# A nanobody against an archaeal DUF371 protein

The target, a DUF371 domain-containing protein from an Archaeoglobi archaeon: MIRIRARGHENIRATHRTTLEITKDEACTPRGDCIVAVSSDRSARDLNDELREPQWLRVVLRVPSGKKEIIEGFYPGHELTDERSIVLRKSDFICGRTLMIRCSKSAGDLSRDFVKELQKGAEVEIEIISLS

The starting binder, a nanobody (VHH): QVQLVESGGGLVQAGGSLRLSCAASGRTSDIFTNGWFRQAPGKEREFVAAIRVSTGTTYYADSVKGRFTISRDNAKNTVYLQMNSLKPEDTAVYYCAALVRISRDRPNEYSMYWGQGTQVTVSS

Computed backbone of the complex, before any changes:
């Protein structure tokens, strides 16, 4: 199990229909409509030593209120190279920031109540769990 | 573009063997990883096995380790799945998959291509 700590931000829109992004950047603009967490303590590159085999993953986002979101998708076993971001995609597009493809949810699928918590700058705990 | 065509599916008794084949055509030199997934009725598509084309490194789901073997004939652009000691739980549609480089100008970017699937049915 991988744990990542991040935060919400007032400019999070979380409206992108096919992607979801977690970034080390400390802020975002409304234009970054796939971003759901900032100030992440890890990027895609930081996960390479903990992810080696193609496998299904579950990503759980938690905020202090007790609200959570669950996203499942497939990690194809490619090299994770991005130094800033982690991206979850509904599509099959893979690049160095892509943790998972064929994801069950994008940023736009998060409940609006959860997004309101993110917009208040809430701490976000992110767990990545192997489903095999 | 890449096209993937599976063959070798069928009905087999428990304990038996089948060999699946998947022939690739099109931009086959851009295939990075070739592999197999399966989907049983009412279940999500699950990973079975993959082979990294450049290194020959293989990967297997825990449920098939020791029973299934993936291999690839690089000259024929064909990936194989040898399935031994088959169980009723292995019954599924088996899909060939390939990770394919999108363009030479953007290394490390890939898209996944899928075959249409071949049915494997294991009777008790």
């Amino acid at each position: 199990m991988i744990r990542i700590r991040a935060r919400g931000h007032e400019n999070i829109r979380a409206t992108h229909r096919t992607t979801l992004e977690i970034t080390k950047d400390e802020a975002c603009t409304p234009r970054g409509d796939c971003i759901v967490a900032v100030s992440s303590d890890r990027s895609a590159r930081d996960l390479n030593d903990e992810l080696r085999e193609p496998q299904w993953l579950r990503v759980v986002l938690r905020v202090p209120s007790g609200k959570k979101e669950i996203i499942e998708g497939f990690y194809p076993g490619h090299e994770l190279t991005d130094e800033r971001s982690i991206v979850l995609r509904k599509s099959d597009f893979i690049c160095g920031r892509t943790l998972m493809i064929r994801c069950s949810k994008s940023a736009g699928d998060l409940s609006r109540d959860f997004v309101k918590e993110l917009q208040k700058g809430a701490e976000v705990e992110i767990e990545i769990i192997s489903l095999s | 573009q890449v096209q993937l065509v599976e063959s070798g599916g069928g009905l087999v008794q428990a304990g038996g063997s089948l060999r699946l084949s998947c022939a690739a055509s099109g931009r086959t030199s851009d295939i990075f990883t070739n592999g197999w997934f399966r989907q049983a009725p009412g279940k999500e598509r699950e990973f079975v096995a993959a082979i990294r084309v450049s290194t020959g490194t293989t990967y297997y789901a825990d449920s098939v380790k020791g029973r299934f073997t993936i291999s690839r004939d690089n000259a024929k652009n064909t990936v194989y799945l040898q399935m031994n000691s088959l169980k009723p739980e292995d019954t599924a549609v088996y899909y060939c998959a390939a990770l394919v480089r999108i363009s030479r100008d953007r290394p490390n970017e890939y898209s996944m291509y899928w075959g249409q699937g071949t049915q494997v049915t294991v009777s008790s």

The target site combines strand residues, including Trp56 and Phe74, with loops carrying Pro54, Pro76, Ile101, Arg102 and the stretch from Asp92 to Gly96. The nanobody lays its CDR3 loop along that stretch, while its framework residues Phe37 and Phe47 rest on the target's Phe74. Numbering is sequential along each chain and follows no antibody scheme.

Every structure and effect on binding here is a prediction model's plausible guess, and none has been measured.

## CDR3 along the target's Asp92–Gly96 loop

The binder's Asn108, in CDR3, only grazes the target's Ile94, Cys95 and Gly96. What does N108I do?

The variant is more likely to bind than the start, by the model, and becomes the running best. Ile108 touches the same residues just as lightly. Nearby, the binder's Met112 gains packing on target Phe74 and a backbone hydrogen bond with Asp92, while the binder's Glu109 loses its packing on Cys95. The benefit may therefore come indirectly, from how CDR3 settles.

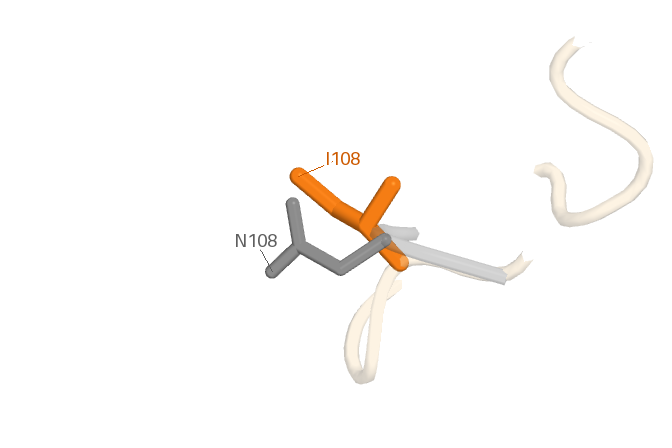
N108I is shown with the old side chain gray and the new one orange; target residues, blue in these close-ups, are too distant to appear here. The close-ups each come from a single predicted structure, whose polar contacts are dashed; only those that persist from model to model count as bonds in the text.

The binder's Met112 now lies against target Phe74, Asp92 and Ile101. How does M112N fare?

By the model, binding becomes far less likely, so methionine stays. The variant cannot be placed on the target with confidence. A short, polar asparagine is probably a poor partner for the nonpolar side chains of Phe74 and Ile101.

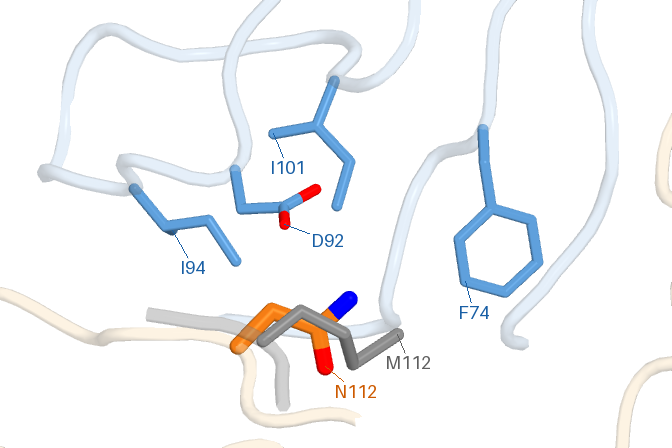
M112N is shown with target Phe74, Asp92, Ile94 and Ile101.

The binder's Ile108 skims the target from Ile94 to Gly96. What follows from I108T, which keeps a branched side chain but adds a hydroxyl?

The model rates this variant less likely to bind than the running best. It yields no reliable pose, so contacts cannot explain the loss, though the position may prefer a larger, nonpolar residue.

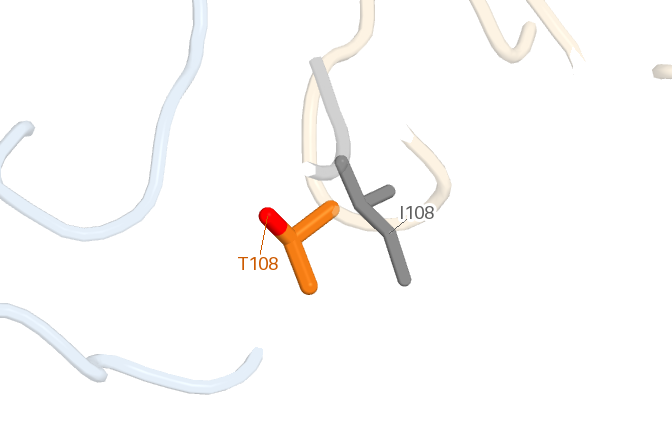
I108T is shown with no target residue near enough to draw.

Ile102, also in CDR3, leans on the target's Phe93. Does shortening it by one carbon, with I102V, matter?

It does: the variant is less likely to bind, by the model, and is set aside. Its placement is uncertain, but valine may be too short to meet the aromatic ring well.

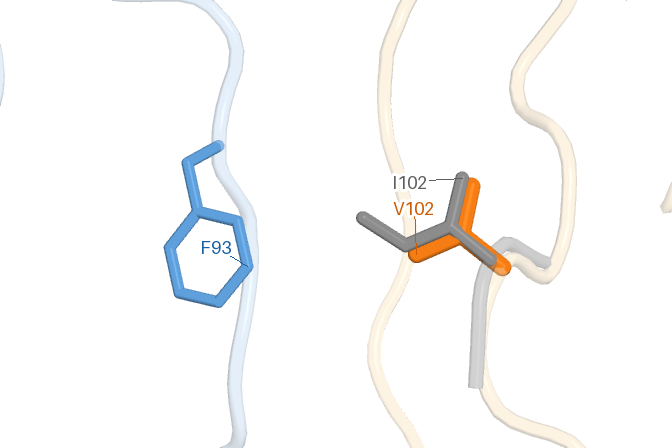
I102V appears beside target Phe93.

The binder's Ser111 makes only glancing contact with target Asp92. What is the effect of S111M?

Binding is more likely, by the model, and the mutation joins N108I in the running best. Met111 packs against both Asp92 and Phe93 of the target. Its long, flexible side chain presumably covers surface that serine cannot reach.

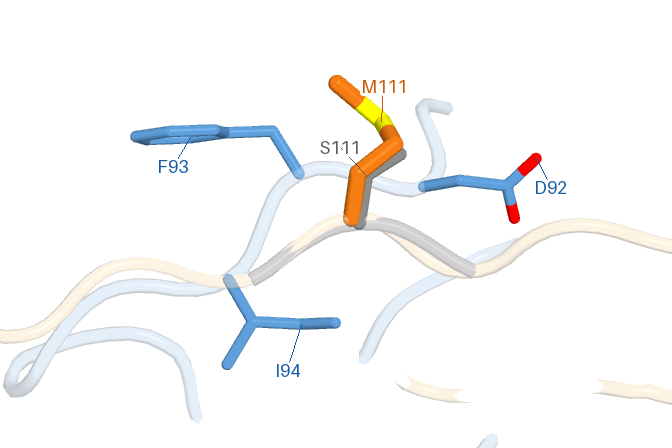
S111M is shown with target Asp92, Phe93 and Ile94.

Next door, the binder's Met112 still touches target Phe74, Asp92 and Ile101. How does M112Q, with a side chain of similar length, compare?

The model finds it far less likely to bind. Gln112 keeps the backbone hydrogen bond with Asp92 and the packing on Asp92 and Ile101, but loses Phe74. This suggests that length is not enough, and that the ring needs a nonpolar partner.

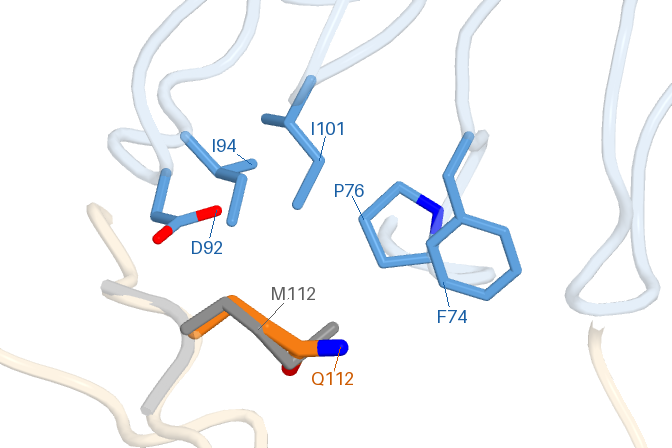
M112Q sits among target Phe74, Pro76, Asp92, Ile94 and Ile101.

Glu109 of CDR3 rests on the target's Phe93. What happens with E109T?

This variant is less likely to bind, by the model, and glutamate is retained. Thr109 keeps the Phe93 contact and adds target Cys95, so the contacts do not account for the decline.

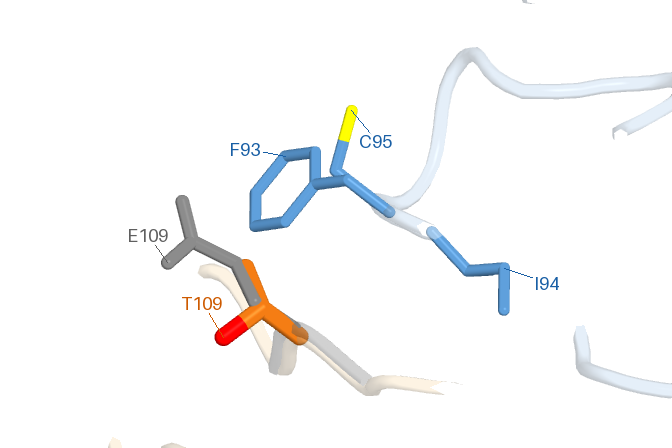
E109T is shown with target Phe93, Ile94 and Cys95.

The binder's Ile108 still brushes target Ile94, Cys95 and Gly96. Where does I108S leave the design?

It leaves it less likely to bind, according to the model. That is despite a new backbone hydrogen bond from Ser108 to target Gly96, and renewed packing of the binder's Glu109 on Cys95. Asparagine, threonine and serine all trail isoleucine, which hints that nonpolar bulk matters more here than an added hydrogen bond.

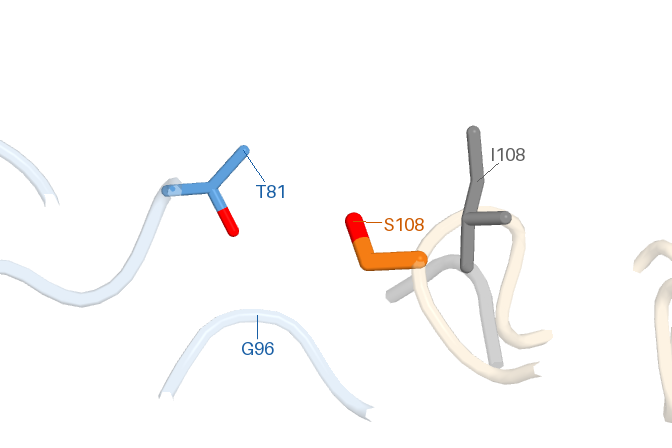
I108S appears with target Thr81 and Gly96.

## CDR3 near the target's Pro76 and beyond

Leu99, early in CDR3, sits against the target's Pro76. What does L99M change?

The model judges the variant more likely to bind, and the running best now carries N108I, S111M and L99M. Met99 keeps Pro76 and also reaches target His78 and Ile94. An unbranched nonpolar chain probably fits between these loops better than forked leucine.

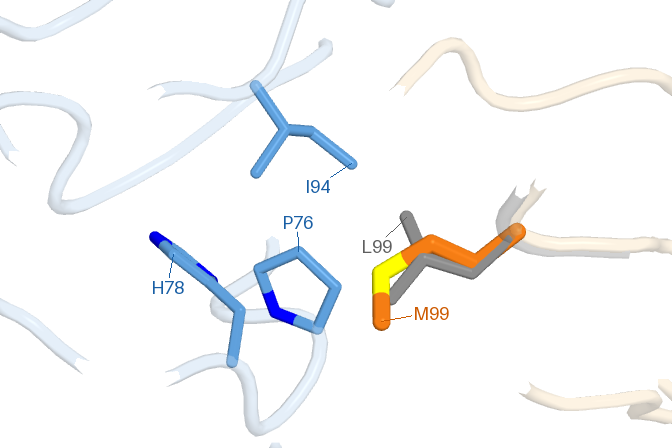
L99M is shown with target Pro76, His78 and Ile94.

Arg106 of CDR3 has no lasting contact with the target. What comes of trading its charge for an aromatic ring, with R106Y?

Binding is about as likely as before, by the model, and the mutation is not carried forward. Tyr106 finds no steady partner either, which probably explains the indifference.

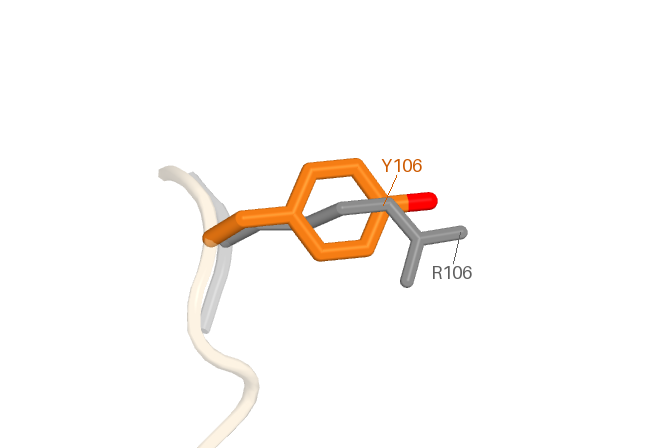
R106Y is shown with no target residue within drawing range.

The binder's Tyr110 packs against target His78 and Ile94, and its backbone hydrogen-bonds to that of Ile94. How does Y110V do?

By the model, it is far less likely to bind, and no dependable pose emerges. Valine could in principle make the same backbone bond, so the likely cause is the loss of the broad ring that covers His78 and Ile94.

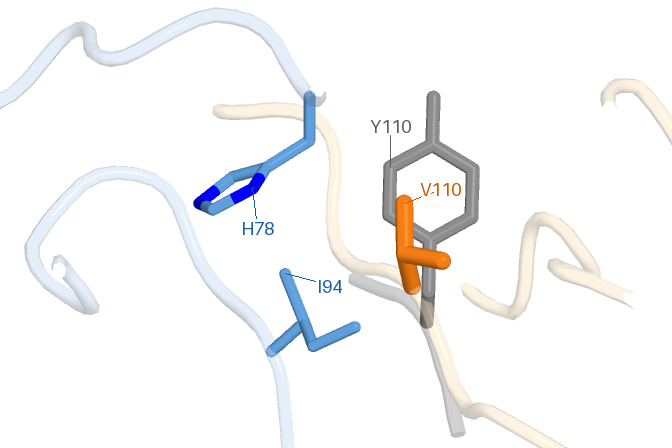
Y110V appears beside target His78 and Ile94.

## The CDR2 contact

Tyr59, in the binder's CDR2, lies on the target's Glu53 and Pro54. What does removing its hydroxyl, with Y59F, do?

The modelled likelihood of binding is about the same, and the running best keeps tyrosine. Phe59 makes the same contacts, suggesting that the ring does the work. Elsewhere, the binder's Glu44 is no longer close to the like-charged target Glu72, with no evident benefit.

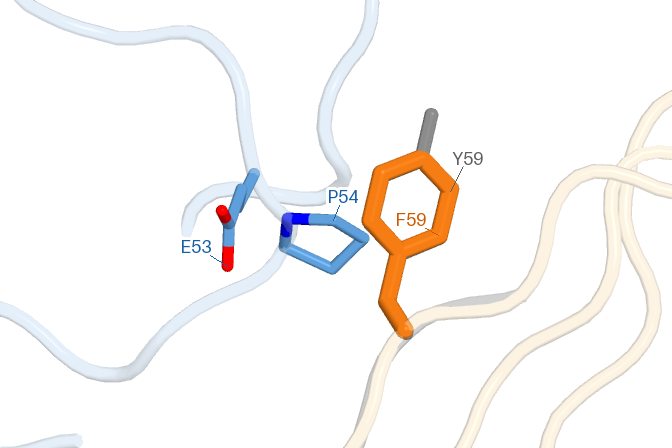
Y59F is shown with target Glu53 and Pro54.

## The base and middle of CDR3

The binder's Met112 contacts target Phe74, Asp92 and Ile101. What is the result of M112E?

The variant is far less likely to bind, by the model, and its position on the target is unresolved. Glutamate would bring a charge against nonpolar side chains and close to the negative Asp92, both plausibly costly.

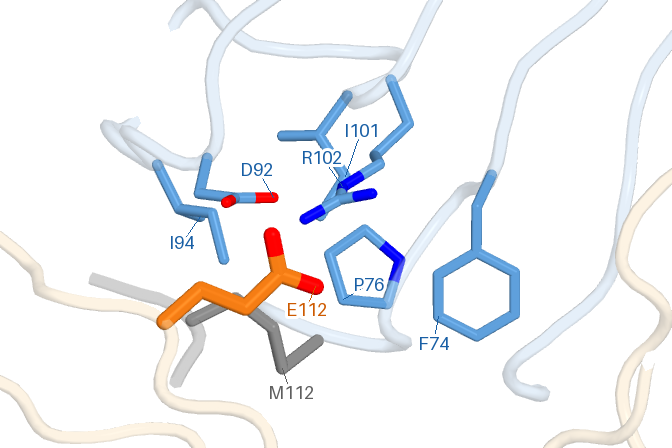
M112E, laid onto the earlier design's pose, is shown with target Phe74, Pro76, Asp92, Ile94, Ile101 and Arg102.

Asp105, in the middle of CDR3, touches no target residue consistently. Does D105I shift the prediction?

Hardly: the model finds binding about equally likely, and aspartate stays. Ile105 also lacks a steady contact, so the added nonpolar surface seems to have nothing to cover.

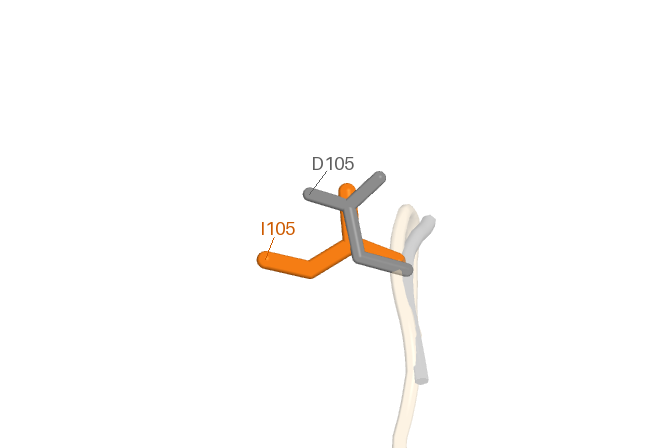
D105I is shown with no target residue close enough to include.

The binder's Met99 nestles against target Pro76, His78 and Ile94. What about M99H?

Binding becomes far less likely in the model, which offers no trustworthy pose, and methionine is kept. Leucine and methionine both outperform histidine, so a rigid, polar ring probably suits this space poorly.

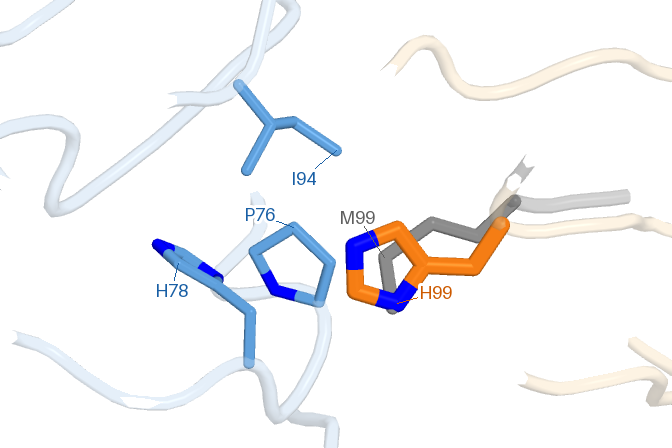
M99H appears with target Pro76, His78 and Ile94.

With L99M in place, the binder's Met112 still meets target Phe74, Asp92 and Ile101. How does M112Q fare in this setting?

Once again it is far less likely to bind, by the model, and this time it cannot be placed reliably. The repeat supports the inference that a polar side chain is unwelcome here.

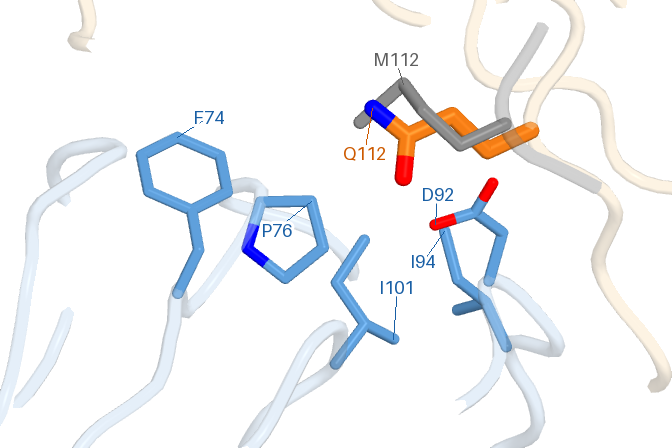
M112Q is shown amid target Phe74, Pro76, Asp92, Ile94 and Ile101.

## The whole interface

The best design overall carries L99M, N108I and S111M: QVQLVESGGGLVQAGGSLRLSCAASGRTSDIFTNGWFRQAPGKEREFVAAIRVSTGTTYYADSVKGRFTISRDNAKNTVYLQMNSLKPEDTAVYYCAAMVRISRDRPIEYMMYWGQGTQVTVSS

By the model, it is far more likely to bind than the start, and its interface is predicted with confidence.

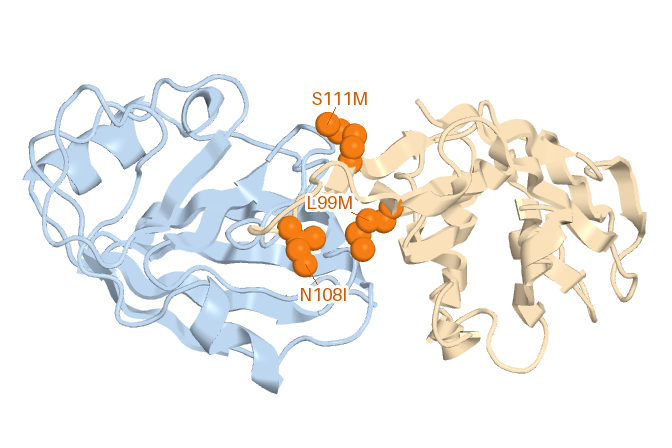
The final complex has the target in pale blue, the binder in pale orange, and the side chains that differ from the start as orange spheres.

## What this target wants from a binder

The predictions favor a CDR3 that lays sizeable nonpolar side chains on the site while its backbone hydrogen-bonds to the target's Asp92 and Ile94. Methionine is the best residue tried at binder position 112, against Phe74 and Ile101; at 99, against Pro76, His78 and Ile94; and at 111, against Asp92 and Phe93. The binder's Tyr110 appears to need its large ring, and Ile102 its full length. Isoleucine at 108 and glutamate at 109 are also preferred, for reasons their contacts leave unclear.

The binder's framework residues Phe37, Phe47 and Trp114 add aromatic packing, though no variant tests them. Tyrosine and phenylalanine serve about equally at binder position 59, and the mutations tried at 105 and 106 make little difference. Above all, the predictions argue against polar or charged residues at 112, histidine at 99, and a small replacement such as valine at 110.